Designing a minibinder for a Cryobacterium plasmid maintenance system killer protein

The starting design is a 77-residue minibinder that lays two helices against its target, the plasmid maintenance system killer protein of Cryobacterium frigoriphilum.

Target sequence: MGGGCREVRYDDADLQRLATDADFHMLRYGRDLKRSFRKAIGLLESSSSQAELRNFRGLRLLLLKGDLKGPHSVRLNPQWRLIIEFRTNAQHQEILVIKIVDYH

Starting binder: QEEEENEENLTDEELDKLLAKYLKKKFKEELKKFRKAKSKRKKAAHRLRLRRKHKAIMMFLNGKDEEIKRQFKEVNQ

This is the structural model for those sequences.
């Protein structure tokens, strides 16, 4: 009856561990980026729709680029972007987490 | 290292507070639906959504919102 929470899936096992294992660290990303990434994942998991993510002004700053059919860019901080894709399967909507890129 | 403008000049803390405020609004909306739901299946679906929103709120506020903690106890039974 209500919209479901979005399921988050990962293309990258290290990102999956970064999101789900609090003790997992990656030298490349540092603690501040890890924190921002995990907050972004939490926000994505908590949302009911793509429109919900875009309509709030602060969320617009996080979700900077993308159209309905292609990958979206989520701002983690000024330098780093998270690349995601919205998908619909037969039963529910998913978010595929693809990679973190240096936007600089 | 002066900040050039993106679209906003919010610090990380200010952004966290704005996102948490939004999430709390959505949490409260979902809580009303949870309270009104008649079937156990519908209540379980609302509970899952509330649990995920609560988790996100606590991440953004470092666990510092007593009202949301109190309301979430109702959800957990």
């Amino acid at each position: 009856m209500g919209g479901g929470c979005r399921e988050v899936r990962y293309d990258d096992a290290d990102l999956q561990r970064l999101a789900t294992d609090a003790d997992f660290h990656m030298l490349r990303y540092g603690r501040d980026l890890k924190r921002s990434f995990r907050k972004a994942i939490g926000l994505l998991e908590s949302s009911s729709s793509q429109a919900e993510l875009r309509n709030f002004r602060g969320l617009r700053l996080l979700l900077l680029k993308g159209d309905l059919k292609g990958p979206h860019s989520v701002r983690l901080n000024p330098q780093w972007r998270l690349i995601i894709e919205f998908r619909t399967n037969a039963q529910h909507q998913e978010i595929l987490v693809i990679k973190i890129v240096d936007y600089h | 290292q002066e900040e050039e403008e993106n679209e906003e000049n919010l610090t990380d803390e200010e952004l966290d507070k704005l996102l948490a405020k939004y999430l709390k609004k959505k949490f409260k909306e979902e809580l009303k639906k949870f309270r009104k739901a008649k079937s156990k299946r519908k209540k379980a679906a609302h509970r899952l959504r509330l649990r995920r929103k609560h988790k996100a709120i606590m991440m953004f506020l470092n666990g510092k919102d007593e009202e949301i903690k109190r309301q979430f106890k109702e959800v957990n039974q």

On the binder's first helix, L19 and Y22 rest against target F56, while D16 forms salt bridges with target R35 and K39. On the second, A56, M59 and F60 cover the target helix around R38, K39 and G42. All structures and changes in binding described here are predictions, not measurements. Every swap is in the binder, and each trial is compared with the baseline, the best design so far.

1. What does F60L do, given that F60 leans on target K39? It comes out behind in the prediction, and the binder has no reliable placement. Leucine may cover too little of the lysine's hydrocarbon stem in this setting.

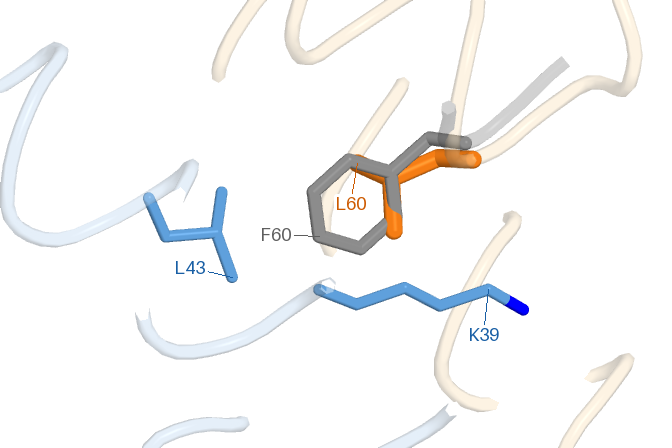
F60L near target K39 and L43, with the old side chain gray, the new one orange and target residues blue. The close-ups each come from a single predicted structure, whose polar contacts are dashed; some don't hold up in repeat predictions, and the text doesn't count them.

2. L19 touches target F56, G58 and L59, while M58 has no steady partner. How does L19N+M58S fare? It is expected to enhance affinity greatly and becomes the baseline. N19 lies against target F56 and R57 and hydrogen-bonds to the R57 backbone. Binder L15 and L18 also reach R57, and Y22 bonds to target N55. S58 makes no steady contact, so the likelier cause is an amide satisfying the loop's backbone, though neither swap is tested alone.

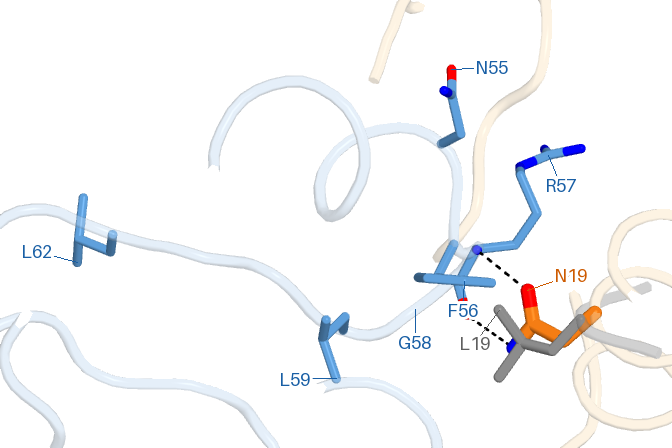
L19N beside target N55, F56, R57, G58, L59 and L62.

3. Y22 sits against target N55 and F56, and M59 against target K39. What follows from Y22K+M59A? The predicted effect is negative. K22 still reaches N55 and F56, but A59 only grazes K39, and binder L15, L18 and N19 lose interactions with target R57. Either swap could be loosening the fit.

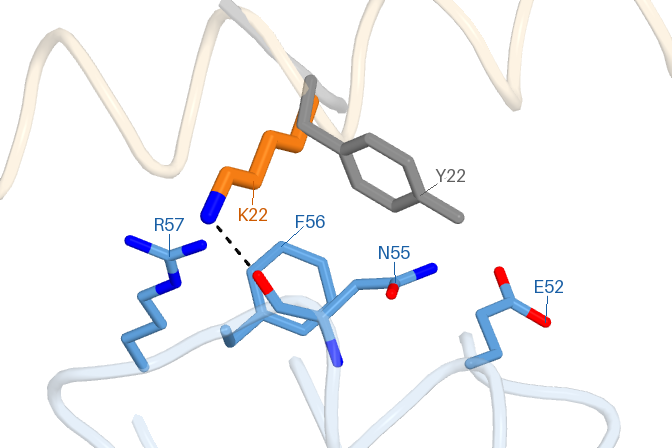
Y22K with target E52, N55, F56 and R57.

4. E7 forms a salt bridge with target R57, which L18 and N19 also touch. What is the effect of E7T+L18E+N19L? It is predicted to destabilize the complex severely, leaving no dependable arrangement. Leucine's side chain cannot make N19's hydrogen bond, a plausible cause, but the other swaps may contribute.

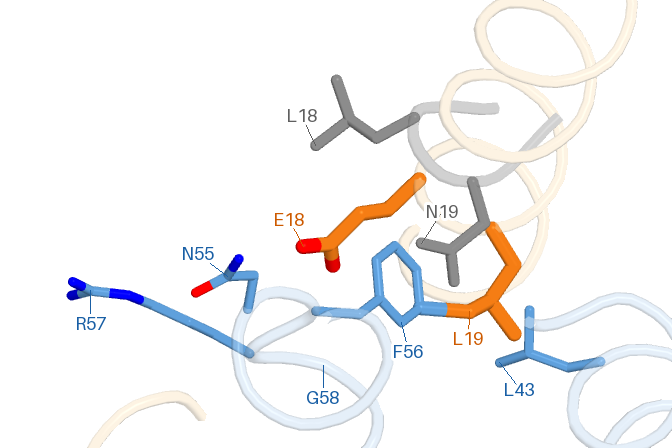
N19L and L18E near target L43, N55, F56, R57 and G58.

5. E8 brushes target R60, D16 pairs with target K39, and N62 hydrogen-bonds to target R35. Where does E8Q+D16W+N62D land? The prediction is about level, so the baseline stays. The binder shifts, W16 spreads over target S36, K39, A40 and L59, and the bonds to R35 and the R57 backbone disappear. New buried surface may offset the lost polar contacts.

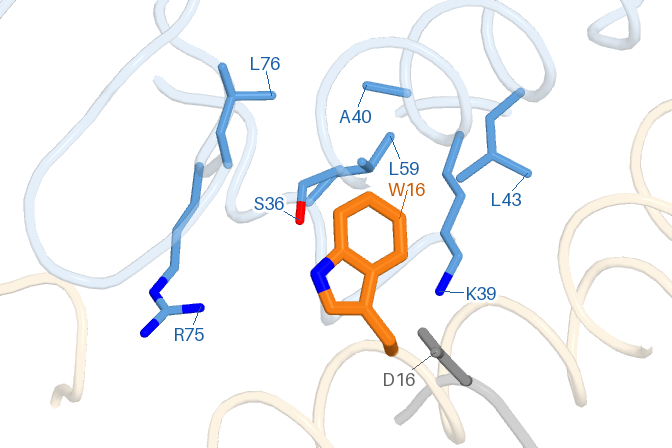
D16W among target S36, K39, A40, L43, L59, R75 and L76.

6. With E7 and L18 at target R57 and N62 at target R35, what does E7Q+L18Q+N62Q change? Expected affinity hardly moves, and the swaps are not kept. Q7 and Q62 have no steady partners, while Q18 still lies along R57. The E7 salt bridge and N62 hydrogen bond therefore look dispensable.

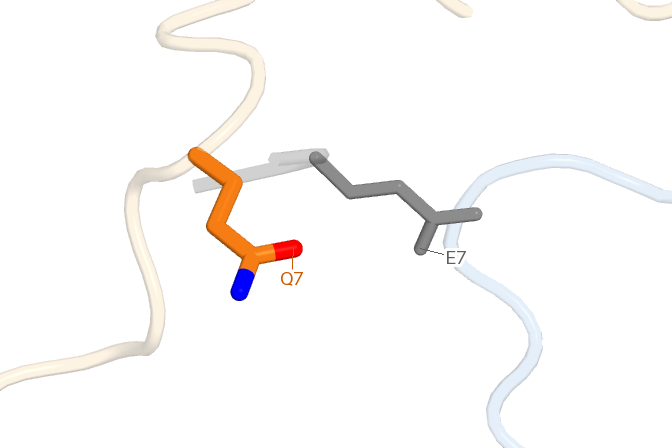
E7Q, with the old binder laid onto the new pose and no target residue near enough to draw.

7. E7 and L15 contact target R57 and G58, and Y22 contacts target N55 and F56. What about E7W+L15D+Y22Q? It comes out far behind in the prediction, with no trustworthy pose. Stripping hydrophobic surface from both 15 and 22 may weaken the first helix's hold, although W7 cannot be excluded.

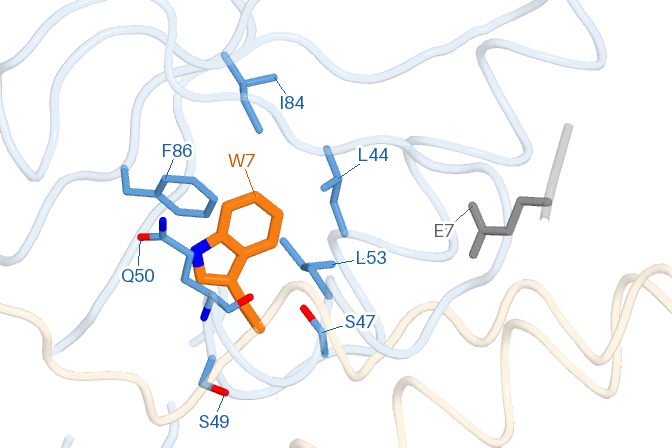
E7W, with the variant laid onto the earlier pose, and target L44, S47, S49, Q50, L53, I84 and F86.

8. N19 bonds to the target R57 backbone, S58 has no steady partner, and F60 touches target K39 and L43. How does N19M+S58M+F60P compare? It is expected to reduce affinity sharply, and the binder's position becomes uncertain. Methionine lacks the amide and proline tends to disrupt helices, so either could be responsible.

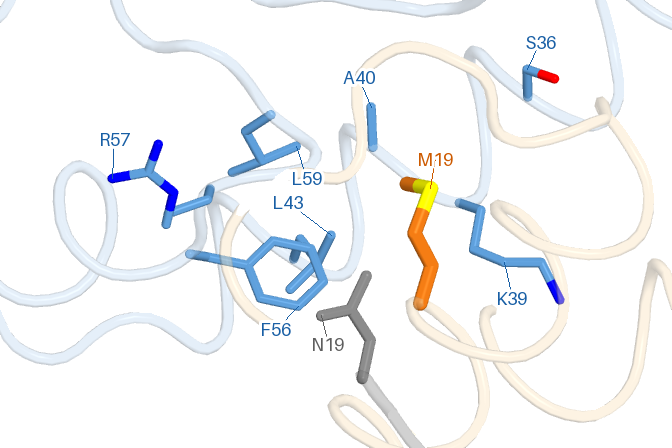
N19M with target S36, K39, A40, L43, F56, R57 and L59.

9. L15 meets target R57 and G58, Y22 bonds to target N55, and N62 to target R35. What results from L15Y+Y22L+N62G? The predicted effect is neutral, and the baseline stands. Y15 adds contacts with target R60 and R75, L22 stays against target N55 and F56, and G62 has no steady partner. Gains and losses may cancel, but both helix positions appear to accept other bulky side chains.

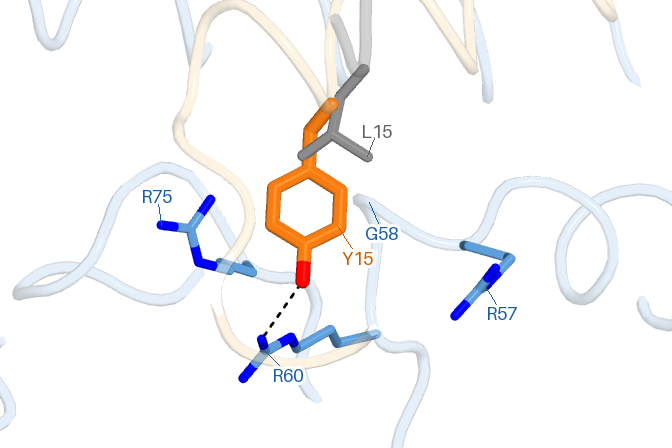
L15Y beside target R57, G58, R60 and R75.

10. D12 has no steady contact, while F60 covers target K39 and L43. What does D12Y+F60Q bring? It is predicted to destabilize the complex. Y12 finds target P78, but Q60 keeps only L43, and N19's bond to the target R57 backbone is lost. Uncovering K39 or displacing the first helix could explain this.

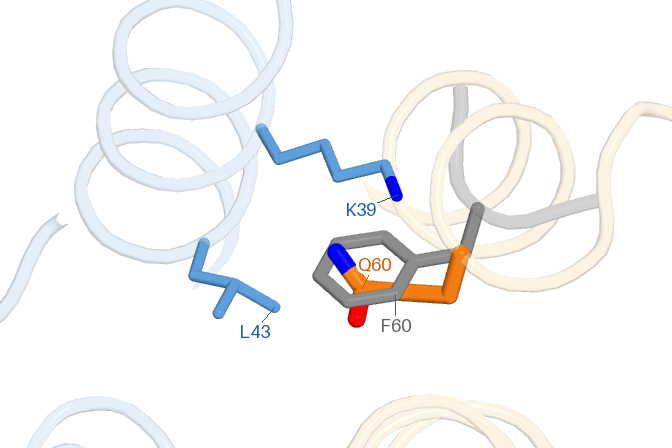
F60Q near target K39 and L43.

11. M59 rests on target K39, so what does M59L do alone? The predicted effect is positive, and L59 joins the baseline. It touches target R38 as well as K39. A branched, less flexible side chain probably fits better against the hydrocarbon stems of these basic residues.

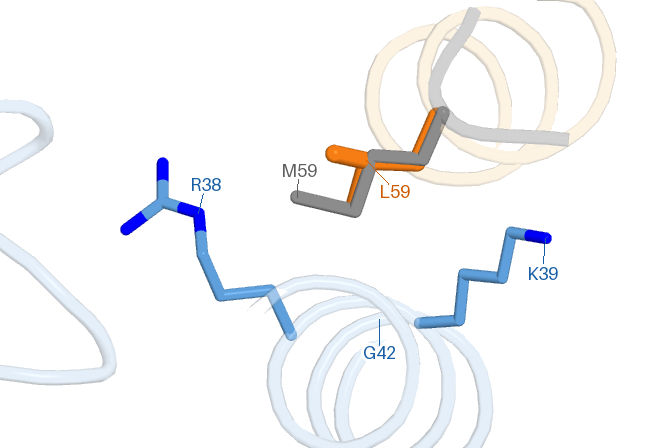
M59L with target R38, K39 and G42.

12. E5 has no steady partner, L15 touches target R57 and G58, and K53 bonds to the target S46 backbone. How does E5I+L15F+K53I perform? It comes out ahead in the prediction, and all three swaps carry forward. F15 keeps the same partners, I53 merely skims S46, and I5 makes no steady contact. Binder E8 and L10 now reach R57, and K26 bonds to target S48. The ring may cover the loop better, but its share of the gain is unknown.

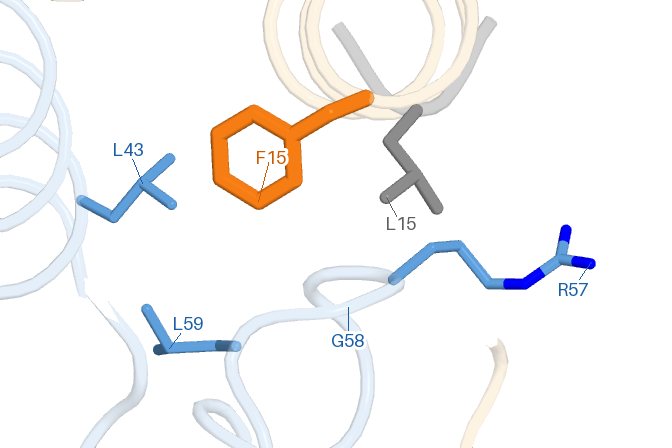
L15F near target L43, R57, G58 and L59.

13. Y22 hydrogen-bonds to target E52 and N55 and touches target F56, while R49 has no steady contact. What comes of Y22L+R49N? Predicted affinity is essentially unchanged, so neither is kept. L22 lies against target F56 and R57, and N49 brushes target G4 and C5. As in trial 9, hydrophobic contact seems able to stand in for tyrosine's hydrogen bonding.

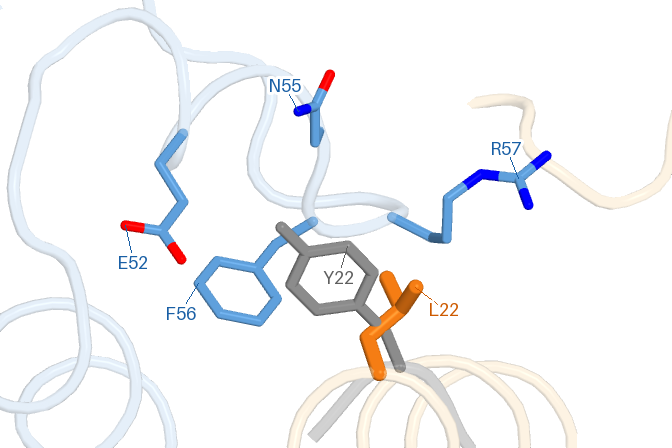
Y22L with target E52, N55, F56 and R57.

14. N19 bonds to the target R57 backbone, R49 is unpaired, and L59 touches target R38. What happens with N19Q+R49E+L59A? The predicted effect is strongly negative, and no convincing pose emerges. Glutamine may hold its amide too far out, and alanine gives up most of leucine's surface, but the swaps cannot be separated.

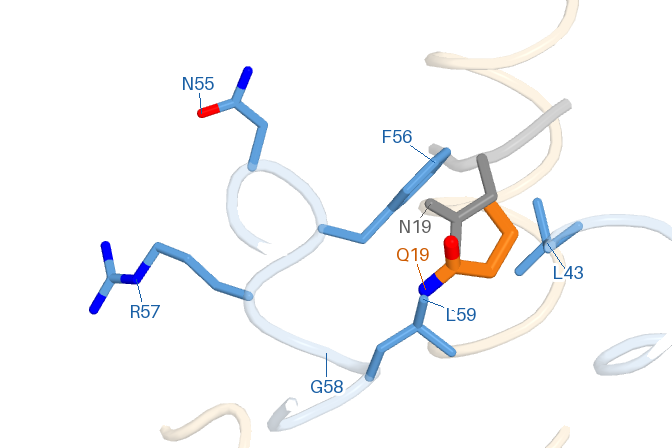
N19Q beside target L43, N55, F56, R57, G58 and L59.

15. E7 grazes target R60, D16 pairs with target R35 and K39, and R52 meets target E45 and the R6 backbone. How does E7W+D16E+R52Y rank? It falls far behind in the prediction, without a reliable placement. Losing R52's hydrogen bond may matter, though W7, shared with trial 7, is also suspect.

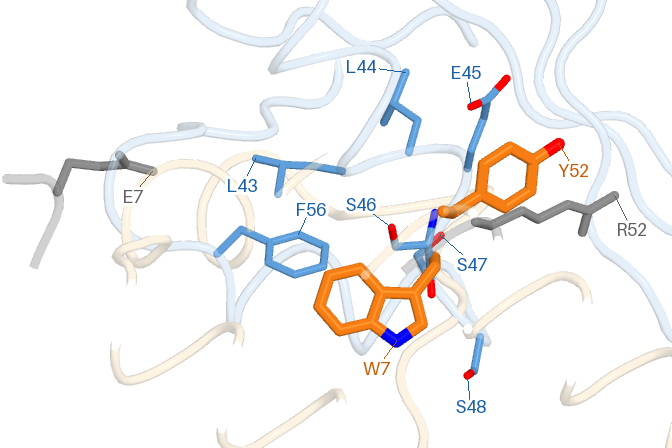
R52Y and E7W, with the variant laid onto the earlier pose, and target L43, L44, E45, S46, S47, S48 and F56.

16. N19 holds the target R57 backbone, and K26 interacts with target S48 and E52. What does N19L+K26E do? It is predicted to destabilize the complex greatly, and the docking is uncertain. The amide is gone, and a salt bridge with E52 probably gives way to repulsion between like charges.

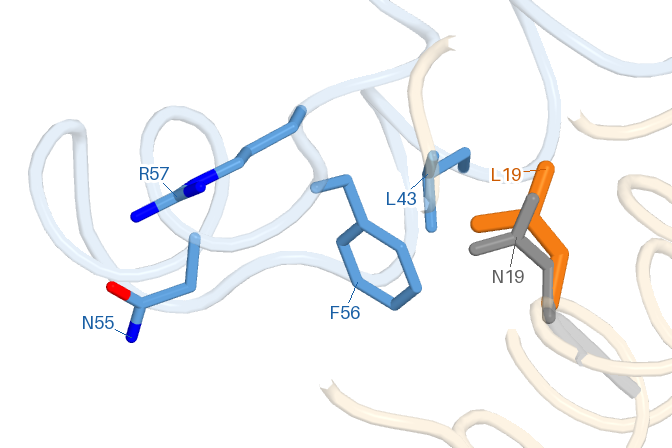
N19L near target L43, N55, F56 and R57.

17. Q1 skims target K65, R49 is unpaired, and F60 touches target K39 and L43. What is the result of Q1N+R49N+F60L? It is expected to enhance affinity and becomes the baseline. N1 has no steady contact, N49 bonds to the target C5 backbone, and L60 keeps K39. Binder D12 also pairs with target R75. Since F60L lost ground in trial 1 and R49N brought no net gain in trial 13, context seems to matter, and no single swap earns the credit.

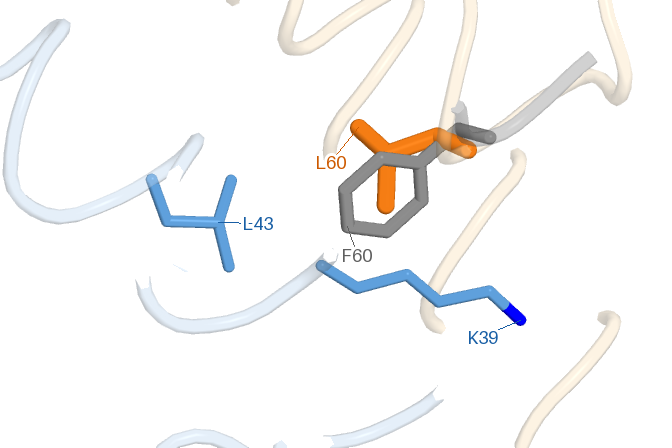
F60L with target K39 and L43.

18. L18 lies along target R57, so how does L18Q compare? The prediction shows no real difference, and L18 stays. Q18 keeps the contact and adds a hydrogen bond to R57, while binder Y22 loses its packing against target N55. These changes may balance.

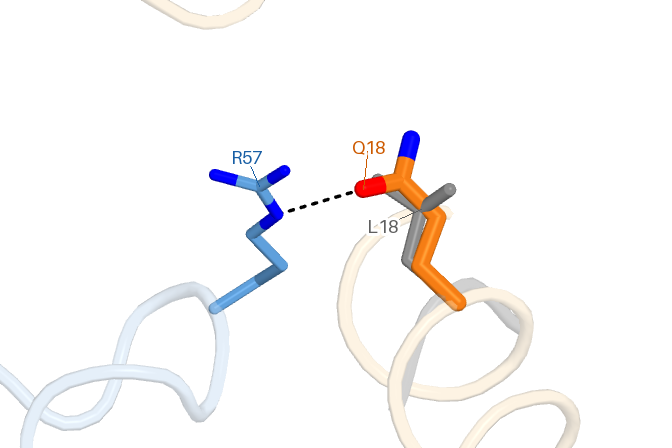
L18Q beside target R57.

The best design comes from trial 17 and carries Q1N+E5I+L15F+L19N+R49N+K53I+M58S+M59L+F60L. It comes out far ahead of the start in the prediction, with a confidently modelled interface.

Final binder: NEEEINEENLTDEEFDKLNAKYLKKKFKEELKKFRKAKSKRKKAAHRLNLRRIHKAISLLLNGKDEEIKRQFKEVNQ

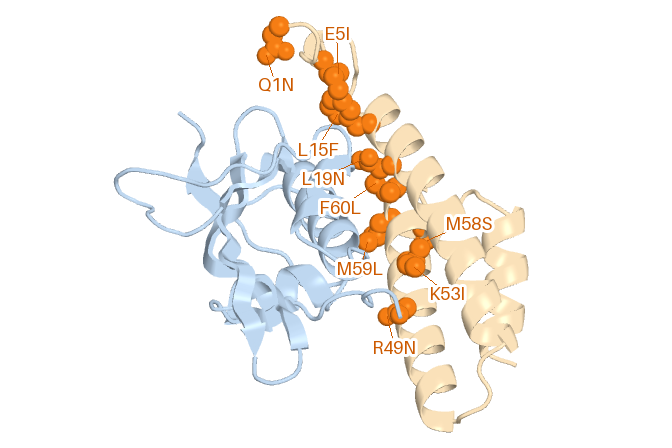
The final complex, with the target pale blue, the binder pale orange and side chains that differ from the start as orange spheres.

The predictions favor a first helix that grips the target's F56, R57 and G58 loop. Asparagine at binder position 19 appears central, bonding to the R57 backbone. Around it, they favor bulky hydrophobic or aromatic residues at 15 and 22, with leucine or glutamine at 18. Binder D12, D16 and K26 supply charges opposite to target R75, K39 and E52, although the first two pairings appear dispensable.

On the second helix, the predictions favor leucine at 59 against target R38 and K39, the only gain traced to a single swap. Position 60 suits phenylalanine or, in the final setting, leucine. Small A56 sits over target G42, while binder N49 and R52 bond to the target C5 backbone.

The changes to avoid, on predicted evidence from combined swaps, are replacing N19 or R52, placing an acid at 15 or 26, shrinking 59 to alanine, and putting tryptophan at 7 or proline or glutamine at 60.